The target was an N-acetyltransferase domain-containing protein.

Target sequence: MGMSVTISVATEQDAEQIFKLQYLCFQSEAALYGNYRIDPLVQSLDSVRQEVAADCVYVARLGEEVVGSVRGSVTDDGSASIGKLCVHPRLQGHGIGARLLRAAESALAGERGAKRFRLHTGHRSENNLRLYRRVGYETVGTSQGSDGVPMIVLEKAAEAYVATA

Starting minibinder sequence: GEDEDEDEELLAQILLDLIEVGADIILRRMEKNEKIDEKEIVKEMRKELKKNYPGLSEEVTNELIKFLVKDLKKRFGQ

All structures and effects on binding described here came from computation, not from experiment.

The first mutant, I19M/L27A/F76K, altered three hydrophobic residues of the binder. In its first helix, Ile19 had packed against the target's Tyr23, Leu24 and Gln27, and Leu27 against the target's Glu16 and Lys20. In its third helix, Phe76 had rested on the target's Phe19. The modelled interface deteriorated sharply, and the starting design remained the parent, the best design so far. The mutant could not be placed on the target with confidence. A more flexible side chain, a truncation and a new charge had arrived together, so the loss could not be assigned to any one of them.

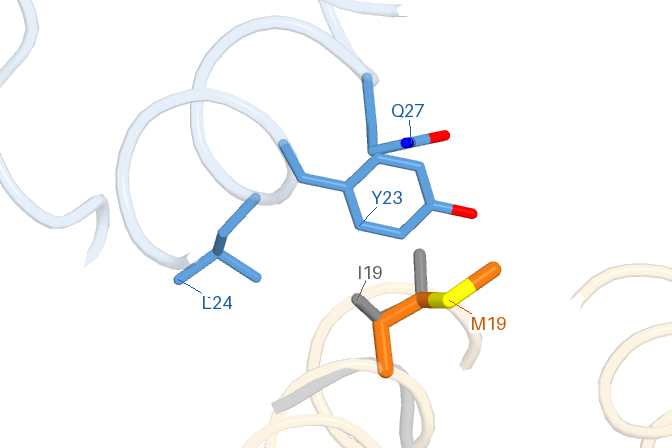
I19M beside the target's Tyr23, Leu24 and Gln27, with the mutant laid onto the parent's pose, the old side chain in gray, the new one in orange and target residues in blue. Here and below, any dashes link polar atoms that lie close in one sampled model; some don't hold up in repeat predictions, and the text doesn't count them.

F76L changed only the binder residue that lay against the target's Phe19. Predicted affinity decreased greatly, and the change was dropped. No reliable binding pose emerged. Since leucine is also hydrophobic, the result suggested that nonpolar character was not enough here, and that the reach or flat face of the phenyl ring mattered for meeting another aromatic side chain.

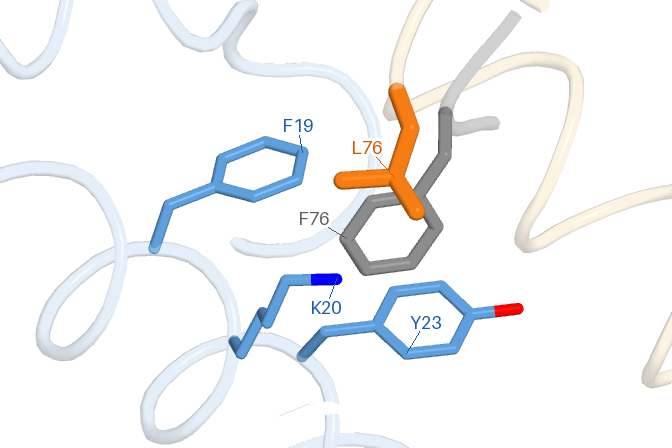
F76L with the target's Phe19, Lys20 and Tyr23.

In M30E, the residue replaced was a methionine of the binder's first helix that only grazed the target's Glu16 and Leu45. The change was predicted to impair binding and was not kept. The mutant's position on the target was uncertain, but a plausible cause was that a carboxylate suited neither neighbor: it would repel the glutamate and offer the leucine little to pack against.

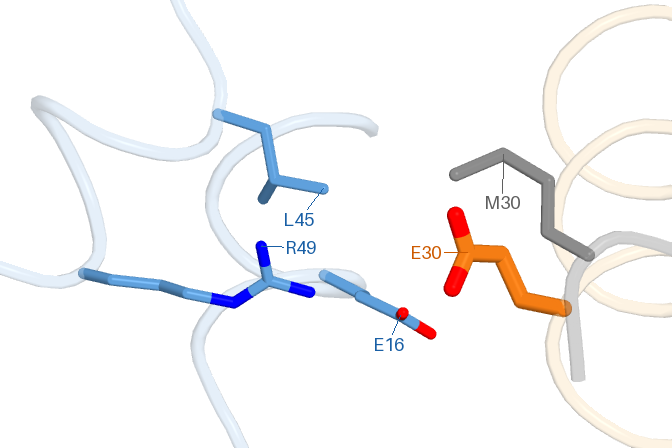
M30E near the target's Glu16, Leu45 and Arg49, with the mutant superimposed on the parent's pose.

The next mutant was L27F/E31L/R75T. The binder's Leu27 had lain against the target's Glu16 and Lys20, and its Glu31 had been close to the like charge of that same Glu16. Its Arg75, in the third helix, had packed on the target's Tyr23 and Leu41 and donated a hydrogen bond to the backbone of Leu41. This combination was far inferior by the score, so the parent stood. There was no trustworthy pose to inspect. Any relief of repulsion from removing Glu31 was apparently outweighed, perhaps by crowding at position 27 or by threonine's inability to reach as far as arginine.

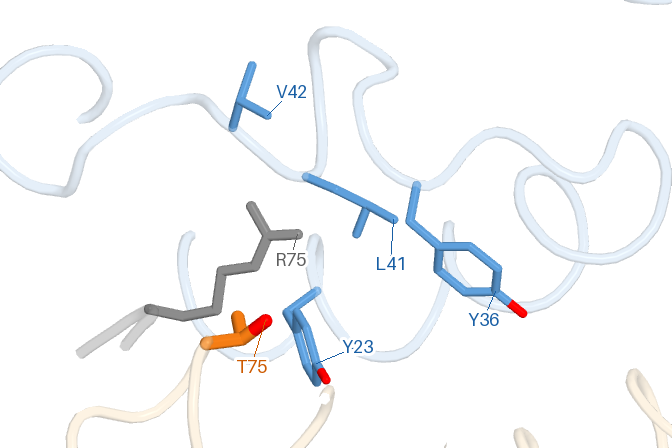
R75T with the target's Tyr23, Tyr36, Leu41 and Val42.

L16V shortened a side chain in the binder's first helix that had touched the target's Leu24, Gln27 and Pro89. Predicted affinity was essentially unchanged, and leucine was retained. Valine still met Gln27 and Pro89 but no longer packed on Leu24. That contact therefore seemed dispensable, and the position tolerant of a smaller residue.

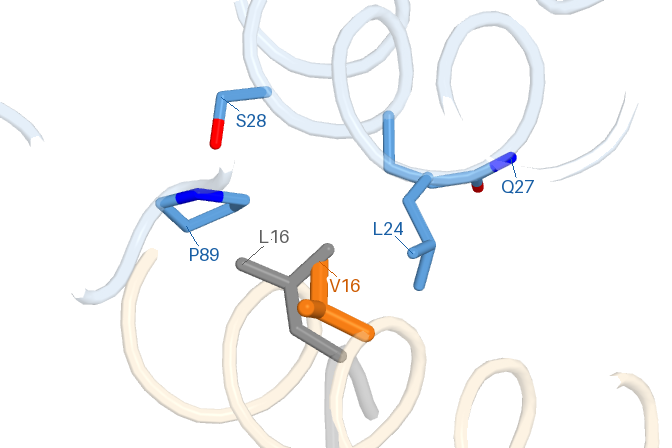
L16V among the target's Leu24, Gln27, Ser28 and Pro89.

With D71S, the change fell on an aspartate in the binder's third helix that had formed a hydrogen bond with the target's Tyr23. The modelled interface improved, and this mutant became the parent. Ser71 made only glancing contact with the tyrosine, so no new interaction accounted for the gain. One possibility was that holding a carboxylate at the interface had cost more in lost hydration than its hydrogen bond repaid.

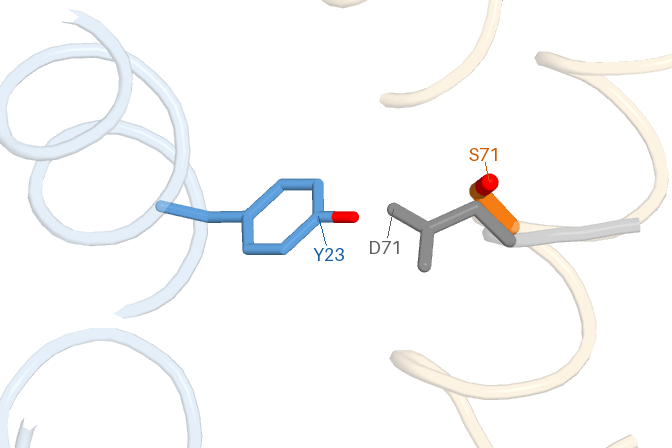
D71S next to the target's Tyr23.

L27F was then made alone, replacing the binder leucine that packed against the target's Glu16 and Lys20. It was predicted to diminish binding severely and was set aside. The mutant found no convincing pose. Glutamate and lysine both have nonpolar stems on which a leucine can rest, and a larger, rigid ring probably did not fit the same space. This change could have been enough to explain the earlier result with L27F/E31L/R75T.

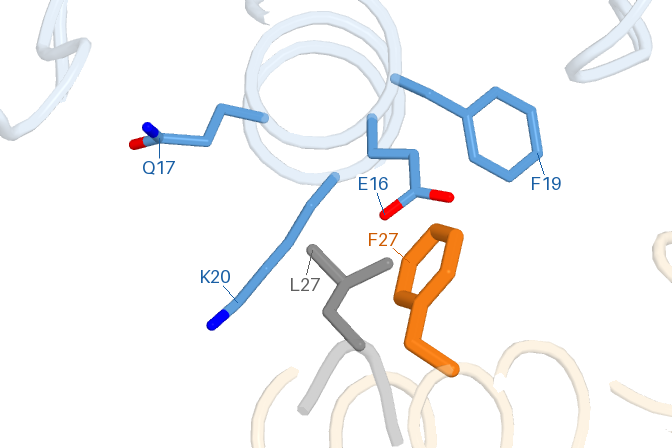
L27F with the target's Glu16, Gln17, Phe19 and Lys20.

R75L addressed the binder arginine that, in the current parent, packed on the target's Phe19 and Tyr23 and was hydrogen-bonded to the backbone of its Leu41 and Gln43. A large decrease in predicted affinity followed, and arginine stayed. Although the mutant's placement was unreliable, the chemistry suggested a reason. Arginine can lay its long stem against aromatic rings while its tip donates hydrogen bonds to backbone carbonyls, and leucine can imitate only the stem.

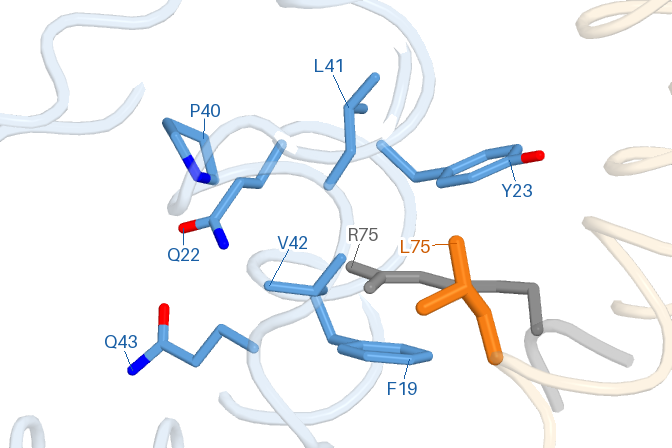
R75L with the target's Phe19, Gln22, Tyr23 and the stretch from Pro40 to Gln43.

S71R returned to the binder serine that just brushed the target's Tyr23. This change was predicted to improve binding and was carried forward. Arg71 touched the target's Tyr23 and Tyr36, both lightly, which was little to explain the gain. The order of preference, arginine over serine over aspartate, was consistent with a site that disfavored negative charge and rewarded a side chain long enough to approach Tyr36.

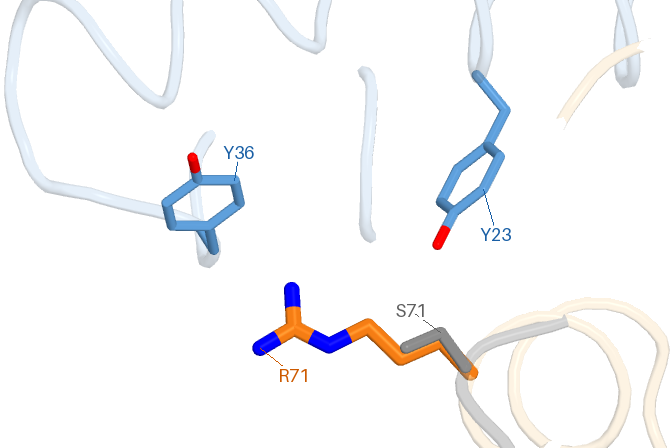
S71R with the target's Tyr23 and Tyr36.

The mutant L16T/L27F/N52F combined two changes in the binder's first helix with one in its second. In this parent, Leu16 had packed on the target's Leu24 and Gln27, and Leu27 on the target's Glu16 and Lys20, while Asn52 had made no persistent contact. The modelled interface deteriorated markedly, and none of the changes was adopted. No dependable pose was obtained. L27F was the likeliest cause, given its effect alone, and it may have masked whatever the other two changes did.

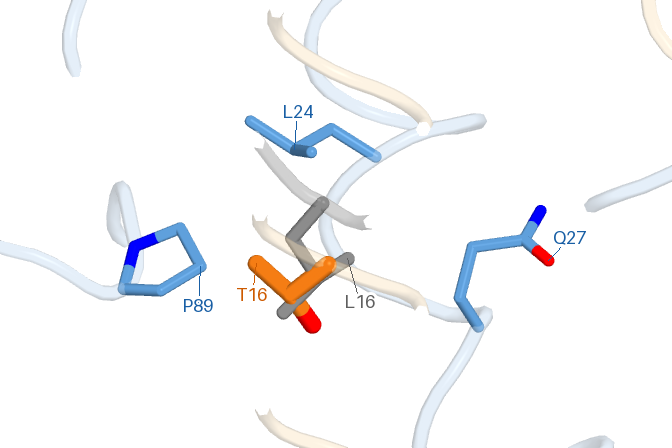
L16T with the target's Leu24, Gln27 and Pro89.

R75L was made again, now with arginine at binder position 71. The parent's Arg75 had packed on the target's Phe19 and Tyr23 and formed hydrogen bonds to the backbone of the target's Pro40, Leu41 and Gln43. By the score, the mutant was greatly inferior, and it was discarded. This time its contacts could be examined. Leu75 preserved the packing on both aromatic rings but lost the backbone hydrogen bonds, while the binder's Arg71 gained a hydrogen bond to the target's Tyr23. Neither the retained packing nor the new bond compensated, which pointed to the grip on the target's backbone as the main contribution of Arg75.

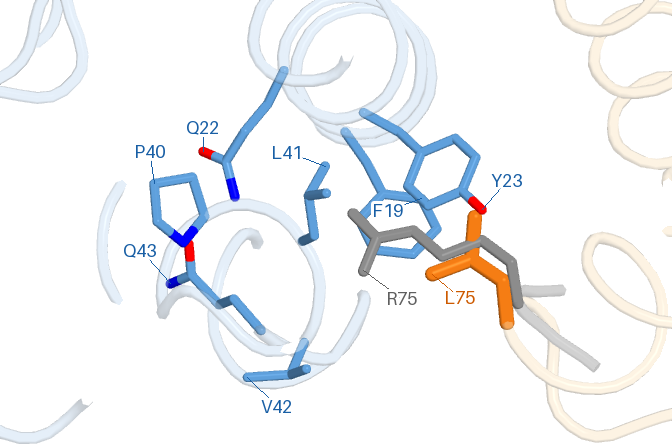
R75L in the Arg71 background, with the target's Phe19, Gln22, Tyr23, Pro40, Leu41, Val42 and Gln43.

A12L enlarged an alanine in the binder's first helix that had no steady contact with the target. Predicted affinity increased, making this mutant the new parent. Leu12 packed against the target's Gln27 and Ser28. The longer side chain probably bridged a gap that a methyl group could not, extending the contact surface by about one helical turn. Polar target residues could evidently offer useful packing surface too.

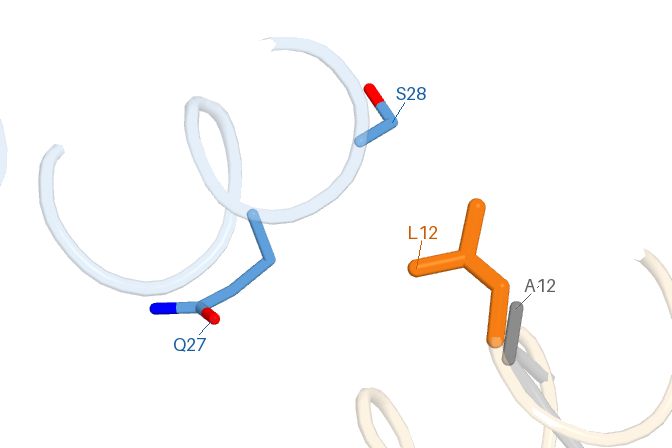
A12L with the target's Gln27 and Ser28.

L27F was next introduced into the Leu12 parent, where the binder's Leu27 still lay on the target's Glu16 and Lys20. The change was predicted to impair binding heavily, and leucine was kept. Phe27 maintained both contacts and added the target's Phe19, and the binder's Phe76 picked up the target's Tyr23. However, the salt bridge between the binder's Glu20 and the target's Lys20 disappeared. The bulky ring may have displaced the lysine or shifted the binder, trading a well-placed charge pair for less valuable packing.

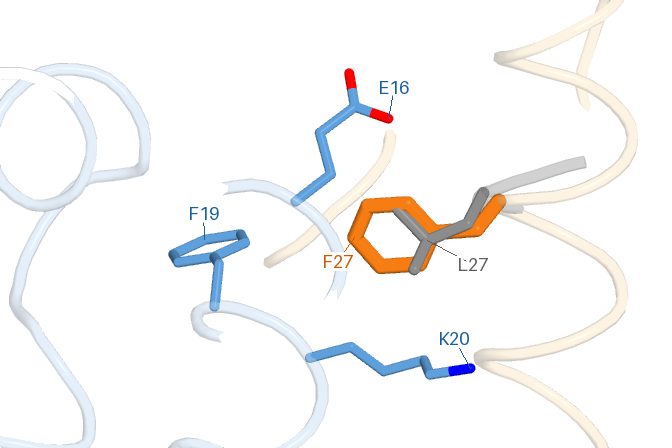
L27F in the Leu12 background, with the target's Glu16, Phe19 and Lys20.

L16T, made alone, put a small polar residue in place of the binder leucine that touched the target's Leu24, Gln27 and Pro89. The modelled interface was about as good as before, and the parent was not replaced. Thr16 packed on Leu24 and Pro89 but let go of Gln27. As with valine, a contact was lost at no evident cost, suggesting that this position did not need a large hydrophobic side chain.

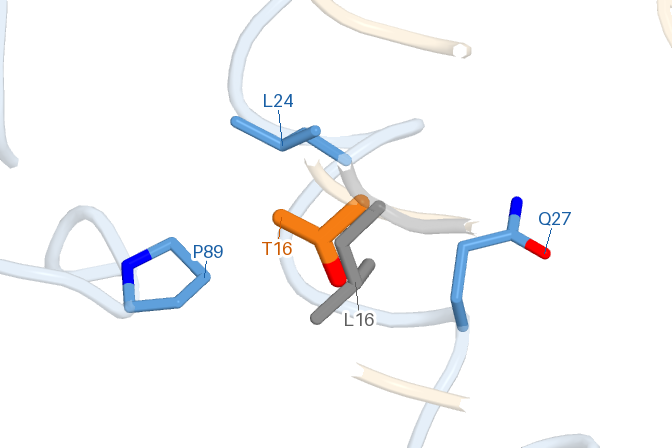
L16T alone, beside the target's Leu24, Gln27 and Pro89.

In L16T/I19L/K43R, the same change was joined by two conservative ones. The binder's Leu16 had contacted the target's Leu24, Gln27 and Pro89, and its Ile19 the target's Tyr23, Leu24 and Gln27. Its Lys43, in the second helix, had no lasting contact with the target. Together the changes were predicted to boost binding, and all three passed into the parent. Thr16 now packed only on Leu24, Leu19 packed on Tyr23 and Gln27, and Arg43 remained out of contact. The binder's Leu72 also lost its packing on the target's Tyr23, so the contacts did not explain the gain. Leucine might have fitted better at position 19, and both leucine and arginine favor helices. Because L16T alone had been neutral, the other changes probably contributed, but neither was isolated.

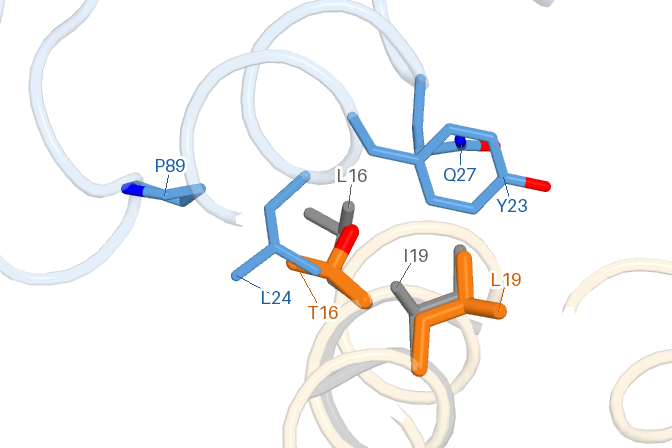
I19L and L16T with the target's Tyr23, Leu24, Gln27 and Pro89.

L27A cut back the binder side chain resting on the target's Glu16 and Lys20 to a methyl group. Predicted affinity decreased steeply, and the change was not retained. The mutant could not be positioned with any certainty. Alanine presumably left unfilled the space that phenylalanine had overfilled, so the site appeared to select for size and shape closely matched by leucine.

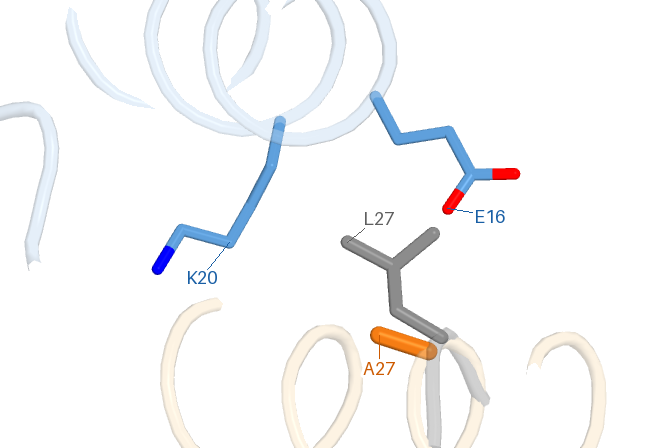
L27A with the target's Glu16 and Lys20, the mutant being overlaid on the parent's pose.

N62E replaced an asparagine in the binder's third helix that made no consistent contact with the target. It was predicted to leave binding much the same, and the parent was kept. Glu62 made no steady contact either, and its charge was probably too remote to matter.

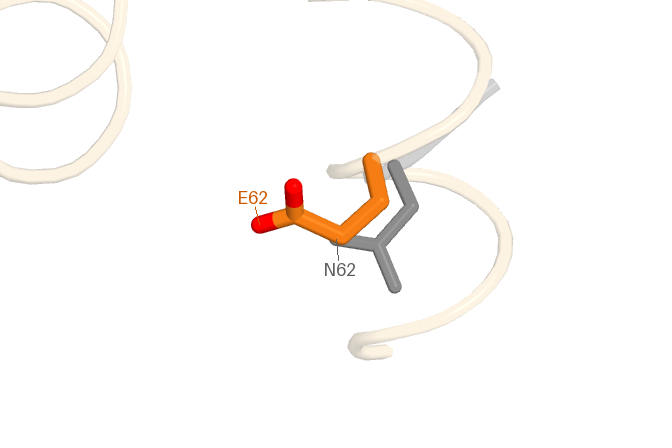
N62E, with no target residue near enough to be drawn.

The best design overall was thus the one produced by L16T/I19L/K43R, which differed from the start by A12L/L16T/I19L/K43R/D71R. It was far superior to the starting design by the score, and its interface was predicted with confidence.

Final minibinder sequence: GEDEDEDEELLLQILTDLLEVGADIILRRMEKNEKIDEKEIVREMRKELKKNYPGLSEEVTNELIKFLVKRLKKRFGQ

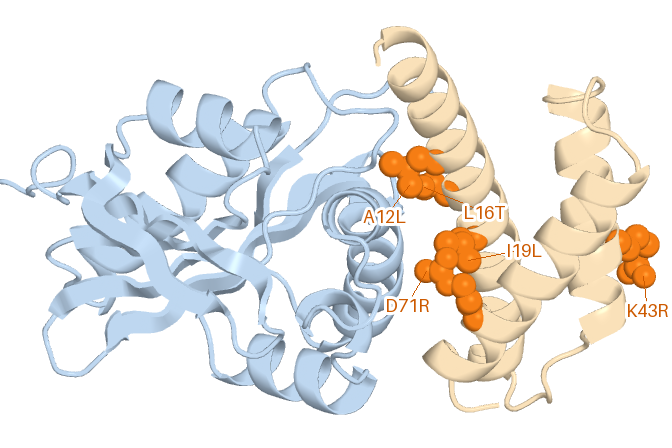
The final complex, with the target in pale blue, the binder in pale orange and the side chains that differ from the start as orange spheres.

The predictions favored a binder that covered the target helix running from Glu16 to Ser28 and also held the nearby backbone at Leu41 and Gln43. Three binder positions were especially sensitive: leucine at 27 for the target's Glu16 and Lys20, phenylalanine at 76 for its Phe19, and arginine at 75 for hydrogen bonds to its backbone. Leucine at 12 added packing on the target's Gln27 and Ser28, and leucine at 19 served its Tyr23 and Gln27. Arginine was the preferred residue at 71, where in the final model it packed on the target's Tyr36 and formed a hydrogen bond to its Gln27. The binder's Glu20 and Asp24 paired with the target's Lys20, and its Asp17 with the target's Arg90, although these acids were never varied. Position 16 accepted smaller side chains, and position 62 an acid. What the predictions disfavored was a much larger or smaller residue at 27, leucine in place of Arg75 or Phe76, and negative charge at 30 or 71.